The surface this binder covers has two parts: a cysteine-rich loop, and a neighbouring helix where acidic side chains alternate with nonpolar ones. It belongs to a bacterial 2Fe-2S iron-sulfur cluster binding domain-containing protein, and the binder is a 65-residue minibinder.

Target sequence: MLVVFKDVGLEVEATGGENLLELARRAGAPTGSHCGGVCACSKCHVYVTADPGVVTVMQDDERDMLDLAARELRDDSRLSCQTRVVGDGRCEVRISEESFRAYLDDHHEDRGRLVALWRRSR

Starting binder: QLKKYRAEVILYVIDPSGKLMGFQPSIDFTEEEREERISKLINHLLNVAKKNGYKPIKIEIIFKQ

Folding the sequences together gives this model.
Amino acid sequence: MLVVFKDVGLEVEATGGENLLELARRAGAPTGSHCGGVCACSKCHVYVTADPGVVTVMQDDERDMLDLAARELRDDSRLSCQTRVVGDGRCEVRISEESFRAYLDDHHEDRGRLVALWRRSR
Amino acid sequence: QLKKYRAEVILYVIDPSGKLMGFQPSIDFTEEEREERISKLINHLLNVAKKNGYKPIKIEIIFKQ
């Protein structure tokens, strides 16, 4: 099944069991991370629209991290490192501004290309 | 009306391969929330580090403004 990174117009085939951060990296989507994907920061914060059962249910650690640290928290907020694709259906992902900014801060050489890609998806 | 403050909380850890790294979340809080929110974040970081085999070695709290 396909996971769609709407902000950047990228898609990636999910092979089951992968989390959204792993998929973002395979797709080349600019999702940040400051903790290696272990739920110790909110820099992998994304917004997920998915059919029921396509992604794993939010666990307490993910909820706590989002509640403590996420900027612009929404009902569809997830940490991409904690959200696994486990079913078939639609899965659309929008990268939060805090995640995109974190990615840009770590990837200065690509800044111009990434900003252009980000703006094209608007 | 309520003034918000920001801190960076850095937990330095040794990862399972023996390398030094750090978890660096930021957190916002009002003055009334400061102790509770920072304490909850620290406890969360320590629990996550323990669950993932990371060894905590130092915490820094950097107040921004």

On the target, the loop presents His34, Cys35, Val38, Cys39, Ala40 and Cys41, while the helix presents Asp61, Asp64, Met65, Asp67, Leu68 and Ala69, with Arg71 just beyond. The binder meets them mainly with its helix and two strands. All structures and outcomes here are computed, not measured. Each variant edits the binder's current lead, meaning the best design so far.

## Positions 27, 40 and 44

How would you rate phenylalanine in place of Ile27, methionine in place of Lys40 and isoleucine in place of His44: positive, negative or null for affinity? Negative, the prediction says.

The binder's His44 hydrogen-bonds to the backbone of target Cys39 while resting against target Asp61, Met65 and Leu68, so it spans loop and helix. Isoleucine cannot make that bond and meets only target Asp64 and Leu68. Phe27 loosens its contact with target Leu68, while Met40 keeps one. The lost bond is a plausible culprit, though the three edits cannot be separated.

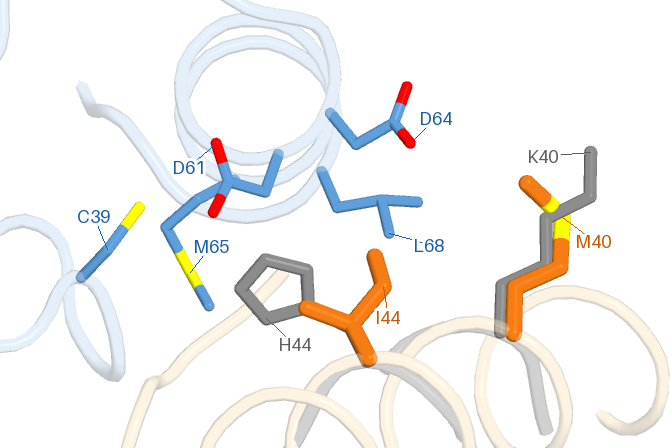
Isoleucine in place of His44 and methionine in place of Lys40, with old side chains gray, new ones orange, and target Cys39, Asp61, Asp64, Met65 and Leu68 blue. Each close-up shows one of several predicted models, with close polar atoms joined by dashes; some don't hold up in repeat predictions, and the text doesn't count them.

## Positions 44 and 62

Is arginine in place of His44, with phenylalanine in place of Ile62, expected to enhance affinity or reduce it? It is expected to do neither, so the starting design stays.

Arginine keeps the hydrogen bond to target Cys39 and adds one to the backbone of target Asp61, but gives up target Leu68. Binder position 62 makes no lasting contact either way. This suggests that position 44 can accept another hydrogen-bond donor.

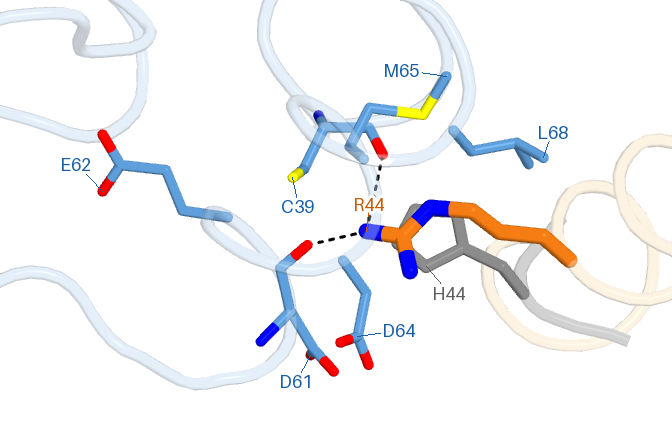
Arginine in place of His44, among target residues including Cys39, Asp61, Met65 and Leu68.

## Position 45

A basic question: what does tyrosine in place of Leu45 do to affinity? It reduces predicted affinity, and the edit is dropped.

Both side chains lie against target Ala40, but other contacts rearrange: binder Pro25, for example, moves from target Cys41 to Met65. Perhaps the larger, more polar ring fits poorly against the loop and shifts the binder.

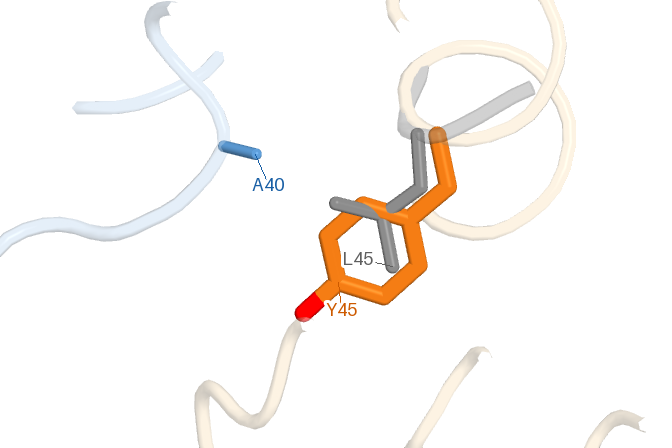
Tyrosine in place of Leu45, beside target Ala40.

## Positions 26, 37 and 40

Do tryptophan in place of Ser26, histidine in place of Arg37 and methionine in place of Lys40 impair binding? Yes, modelled binding is impaired.

Binder Arg37 hydrogen-bonds to the backbone of target Asp67 and Leu68, whereas the shorter histidine only grazes that leucine. Trp26 gains little contact for its bulk, and Met40 leans on target Leu68 as lysine does. The missing bonds may explain the loss, but this variant does not isolate them.

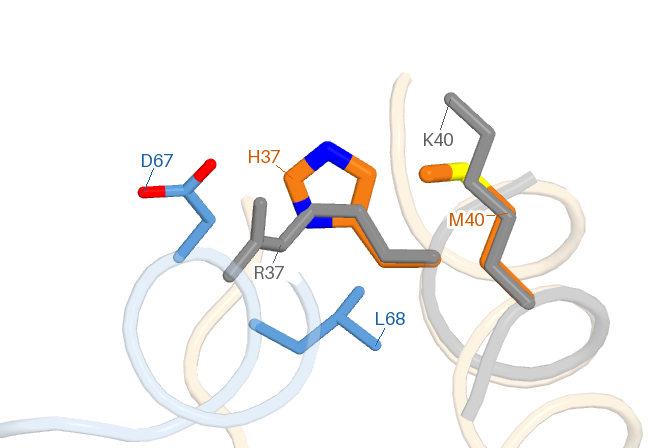
Histidine in place of Arg37 and methionine in place of Lys40, with target Asp67 and Leu68.

## Positions 41 and 52

Positive, negative or null: what do you make of phenylalanine in place of Leu41 with threonine in place of Asn52? Most likely negative for predicted affinity.

The leucine touches target Leu68, and the ring reaches target Met65 and Ala69 as well. Threonine retains asparagine's contact with target Val38, but binder Val48 slides off that valine. Touching more residues need not mean fitting better, although either edit could be responsible.

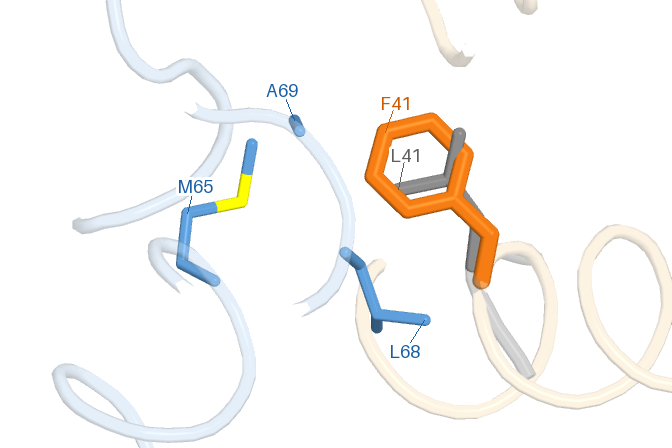
Phenylalanine in place of Leu41, with target Met65, Leu68 and Ala69.

## Position 22

Should we expect alanine in place of Gly22 to enhance affinity or reduce it? It is expected to enhance it, and this variant becomes the current lead.

Glycine only brushes target His34, and alanine has no steady partner. Elsewhere, binder Arg6 settles against target Arg71, while binder Pro25 and Val48 leave target Cys41 and Val38 respectively. These contacts do not explain the gain. Alanine restricts the backbone more than glycine does, so it may steady the strand.

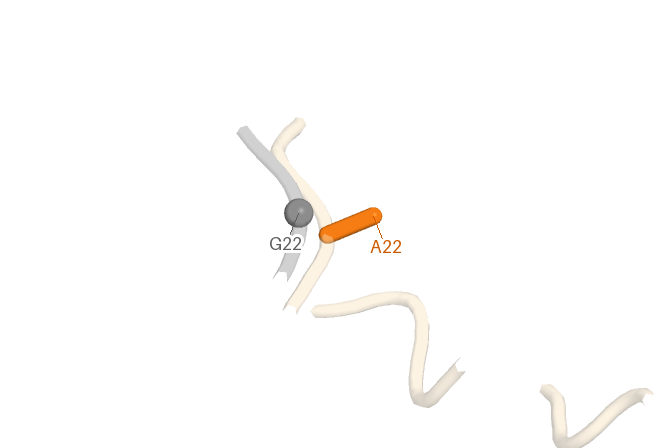
Alanine in place of Gly22, with no target residue near enough to draw.

## Position 45 alongside Ala22

With Ala22 in the binder, what does tyrosine in place of Leu45 do to affinity? It reduces predicted affinity sharply.

Tyrosine again takes over leucine's contact with target Ala40, and this time binder Ile27 slips from target Leu68 to Ala69. The same lone edit has now lost in two backgrounds, strengthening the inference that this spot has little room for a ring.

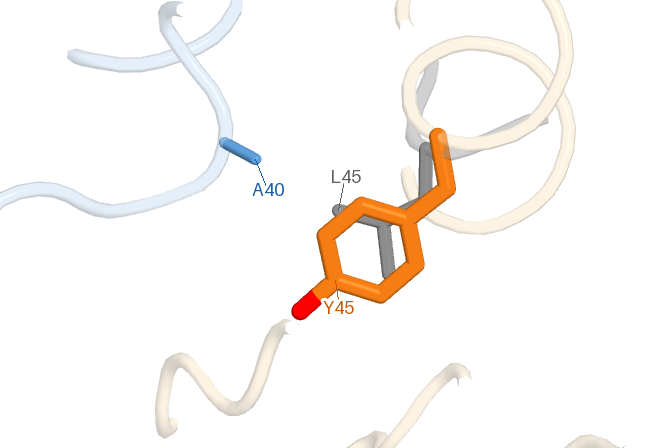
Tyrosine in place of Leu45, shown with target Ala40.

## Positions 45 and 48

Does valine in place of Leu45, together with glutamate in place of Val48, impair binding? No, predicted binding is left about intact, and the current lead stands.

The smaller valine still reaches target Ala40. Binder position 48 trades its fit against target Ala40 and Asp61 for one against target Cys39, and brings a negative charge close to that aspartate. Meanwhile, binder Gln24 gains backbone hydrogen bonds with target His34 and Lys43. Gains and costs may cancel.

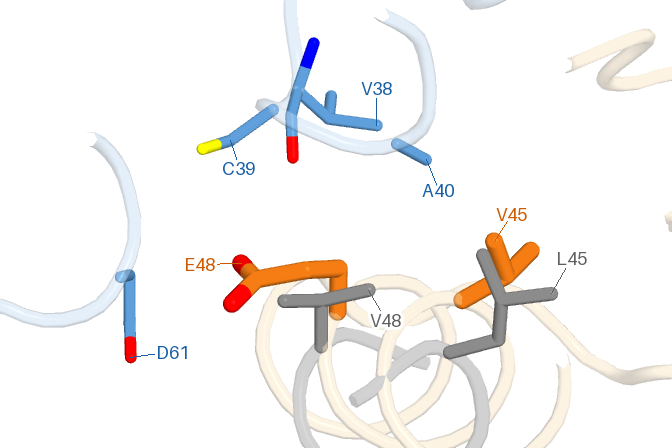
Glutamate in place of Val48 and valine in place of Leu45, with target Val38, Cys39, Ala40 and Asp61.

## Positions 47 and 54

How would you rate isoleucine in place of Asn47 with lysine in place of Tyr54? Negative for affinity, going by the prediction.

Tyr54, in a binder loop, covers target Val38, and lysine does not. Isoleucine loses asparagine's faint contact with target Asp61, and binder Phe23 also leaves target Cys35. Uncovering the nonpolar valine could be costly, though either edit may contribute.

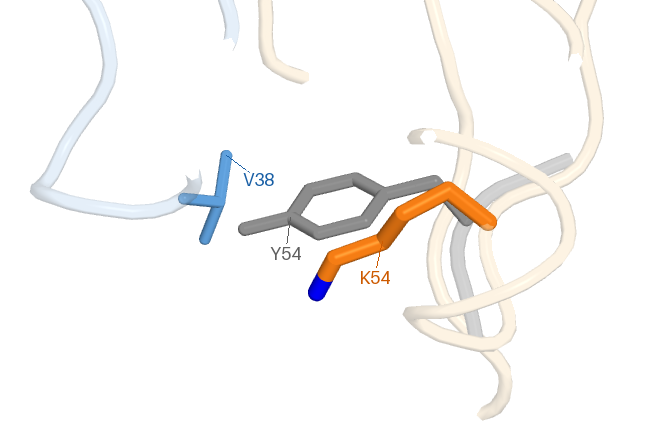
Lysine in place of Tyr54, with target Val38.

## Position 37

Is glycine in place of Arg37 expected to be affinity-enhancing or affinity-reducing? It is expected to be reducing.

The hydrogen bonds to the backbone of target Asp67 and Leu68 disappear, now through a single edit. Arginine is well suited to reaching the free carbonyl oxygens near the end of a helix, so that loss probably matters. Glycine may also loosen the binder's own helix.

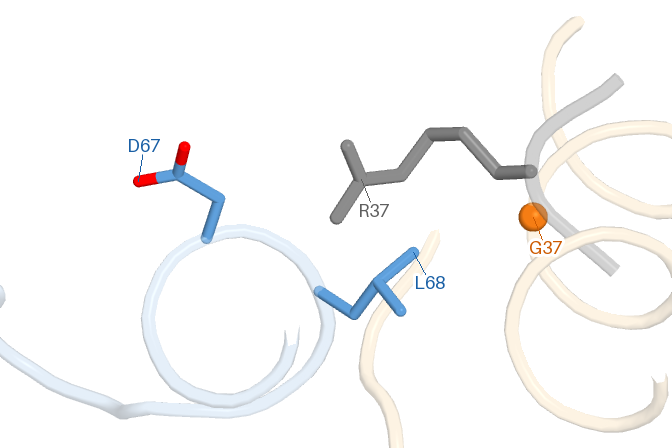
Glycine in place of Arg37, with target Asp67 and Leu68.

## Positions 8 and 40

Put simply, what do methionine in place of Glu8 and alanine in place of Lys40 do to affinity? They raise predicted affinity, and both join Ala22 in the current lead.

Binder position 8, on a strand, has no stable target contact before or after. Lys40 rests on target Leu68, which alanine hardly reaches, and binder Asn47 gains a hydrogen bond to target Asp61. A smaller side chain may let the two helices settle together, but the methionine could also deserve credit.

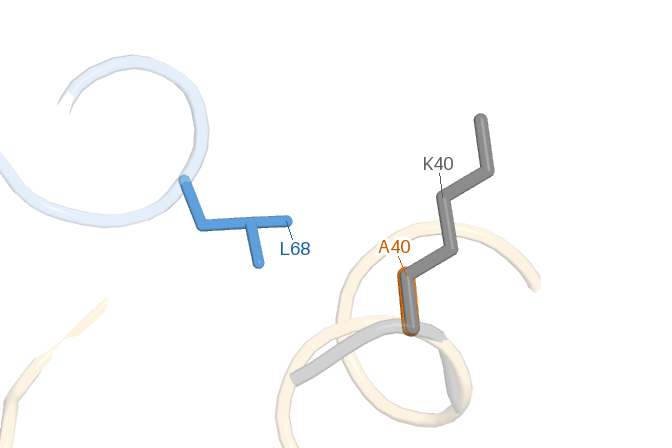
Alanine in place of Lys40, with target Leu68.

## Position 26

Does glutamate in place of Ser26 impair binding? No, computed binding is about the same, and the edit is not adopted here.

Either side chain merely skims target Ala69 from the binder's strand, and the new charge finds no partner.

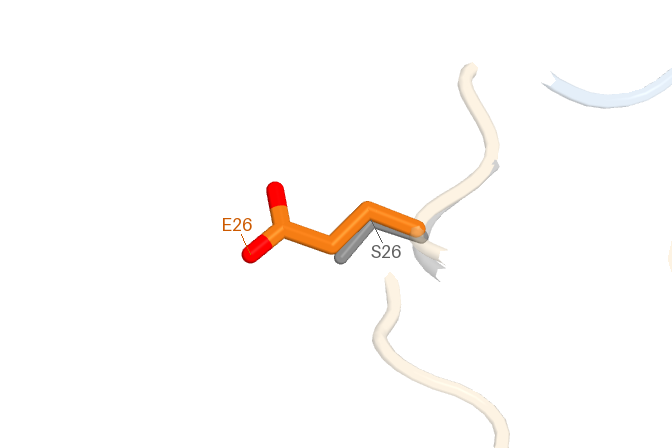
Glutamate in place of Ser26, with no target residue close enough to show.

## Position 2

Would you call proline in place of Leu2 positive, negative or null? Most likely null for predicted affinity, so the current lead is unchanged.

Neither residue engages the target from this loop at the start of the binder, where proline's rigidity presumably disturbs little.

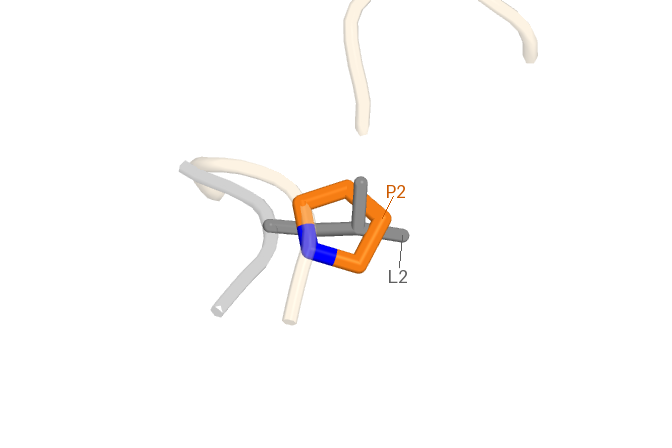
Proline in place of Leu2, with no target residue within drawing distance.

## Position 40

Do you expect isoleucine in place of the binder's Ala40 to enhance affinity or reduce it? It is predicted to reduce it, by a wide margin.

Isoleucine restores close contact with target Leu68, yet the hydrogen bond from binder Asn47 to target Asp61 vanishes. A bulky, branched side chain may wedge the helices apart. That reading also fits the two losing variants with methionine here, although both carry other edits.

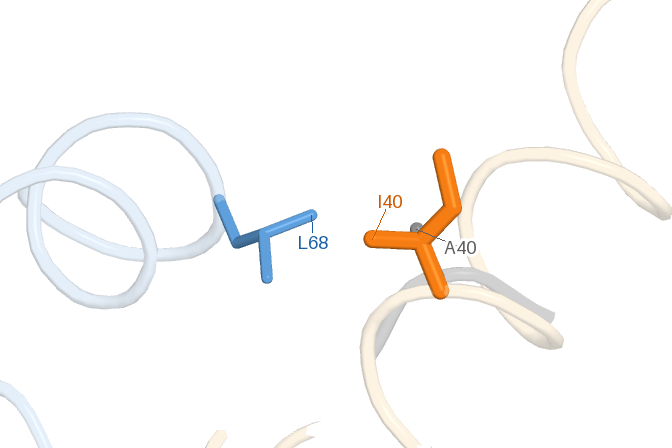
Isoleucine in place of binder Ala40, with target Leu68.

## Positions 37 and 51

What happens to affinity with glutamate in place of Arg37 and tryptophan in place of Lys51? Predicted affinity falls steeply.

Glutamate cannot donate arginine's hydrogen bonds to the backbone of target Asp67 and Leu68. Tryptophan lies against target Asp61 but cannot replace lysine's salt bridge, and binder Asn47 and Val48 lose that aspartate too. Both edits remove positive charge facing an acidic helix, and their shares of the damage are unknown.

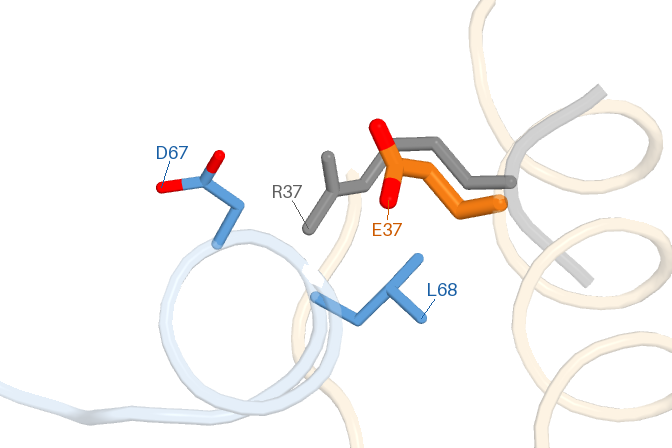
Glutamate in place of Arg37, with target Asp67 and Leu68.

## Positions 2, 26 and 27

Is binding impaired by proline in place of Leu2, glutamate in place of Ser26 and threonine in place of Ile27? No, predicted binding improves, and all three enter the current lead.

Where isoleucine rests against target Leu68, threonine hydrogen-bonds to its backbone, and binder Arg37 now presses against that leucine as well. Pro2 stays off the target and Glu26 touches it only lightly. Since those two edits change little on their own, threonine is the likeliest source of the gain, though a joint effect is possible.

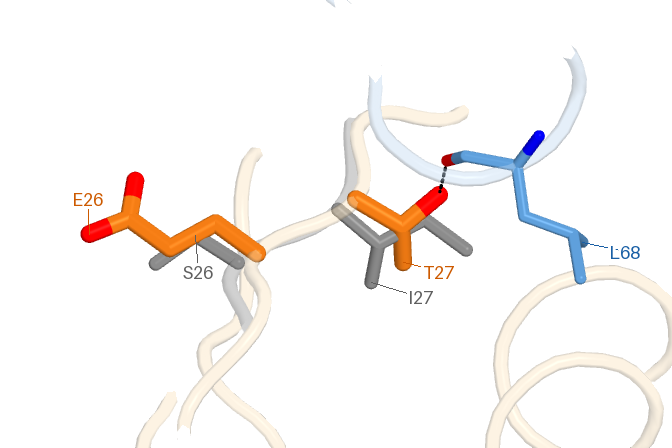
Threonine in place of Ile27 and glutamate in place of Ser26, with target Leu68.

## Positions 17 and 24

How do you rate lysine in place of both Ser17 and Gln24? Null for affinity, as modelled, and neither edit is kept.

Both sit in binder loops. Position 17 has no regular partner either way, and Lys24 gives up glutamine's contact with target His34, which therefore seems dispensable.

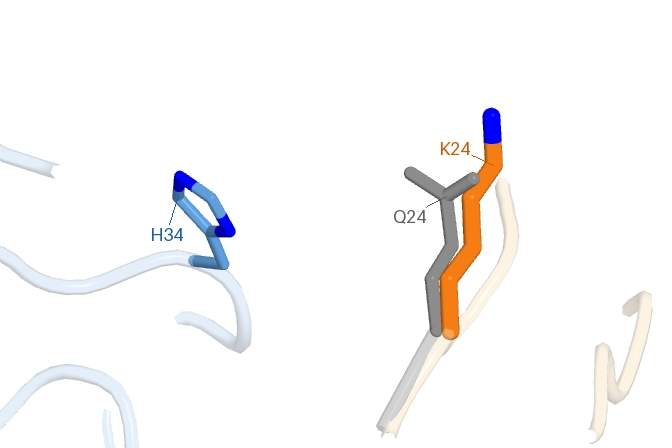
Lysine in place of Gln24, with target His34.

## Positions 55, 59 and 61

Are isoleucine in place of Lys55, proline in place of Ile59 and valine in place of Ile61 expected to enhance affinity or reduce it? They are expected to do neither, and the current lead stays.

All three lie on the binder's last strand and make no sustained target contact before or after, which probably explains the indifference.

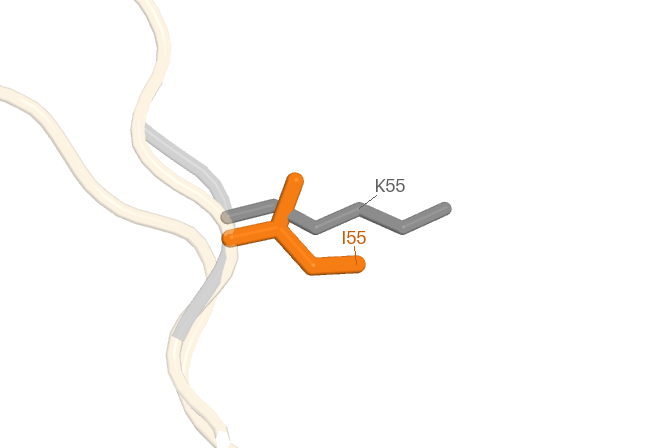
Isoleucine in place of Lys55, with no target residue near enough to appear.

## What the target wants

The best design overall is the variant that introduces Thr27. It carries Pro2, Met8, Ala22, Glu26, Thr27 and Ala40, ranks far above the start in predicted binding, and has a confidently modelled interface.

Its sequence: QPKKYRAMVILYVIDPSGKLMAFQPETDFTEEEREERISALINHLLNVAKKNGYKPIKIEIIFKQ

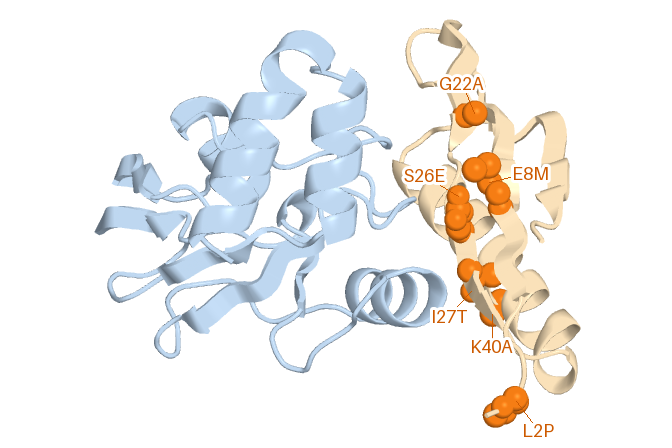
The whole final complex, with the target pale blue, the binder pale orange and the side chains that differ from the start as orange spheres.

So what do the predictions favor? They favor binder side chains that donate hydrogen bonds to the target's backbone. Arginine at 37 reaches target Asp67 and Leu68, threonine at 27 reaches target Leu68, and histidine at 44, or apparently arginine, reaches target Cys39. Of these, Arg37 has the most direct support. Facing target Asp61, the favored design keeps a positive charge at Lys51 and a polar partner at Asn47.

Nonpolar contacts complete the modelled interface. The binder's aromatic Phe23 and Tyr54 cover target Val38, while its moderately sized Leu41, Leu45 and Val48 fit against the target's helix and loop. Alanine is favored over glycine at binder position 22, and a small side chain appears best at position 40.

In the binder, the predictions argue against tyrosine at 45, isoleucine at 40 and giving up Arg37. More tentatively, because these edits come in groups, they discourage rings at 27, 41 and 51, a purely nonpolar residue at 44, and losing Tyr54. On this surface they favor well-placed hydrogen bonds and modest side chains over added bulk.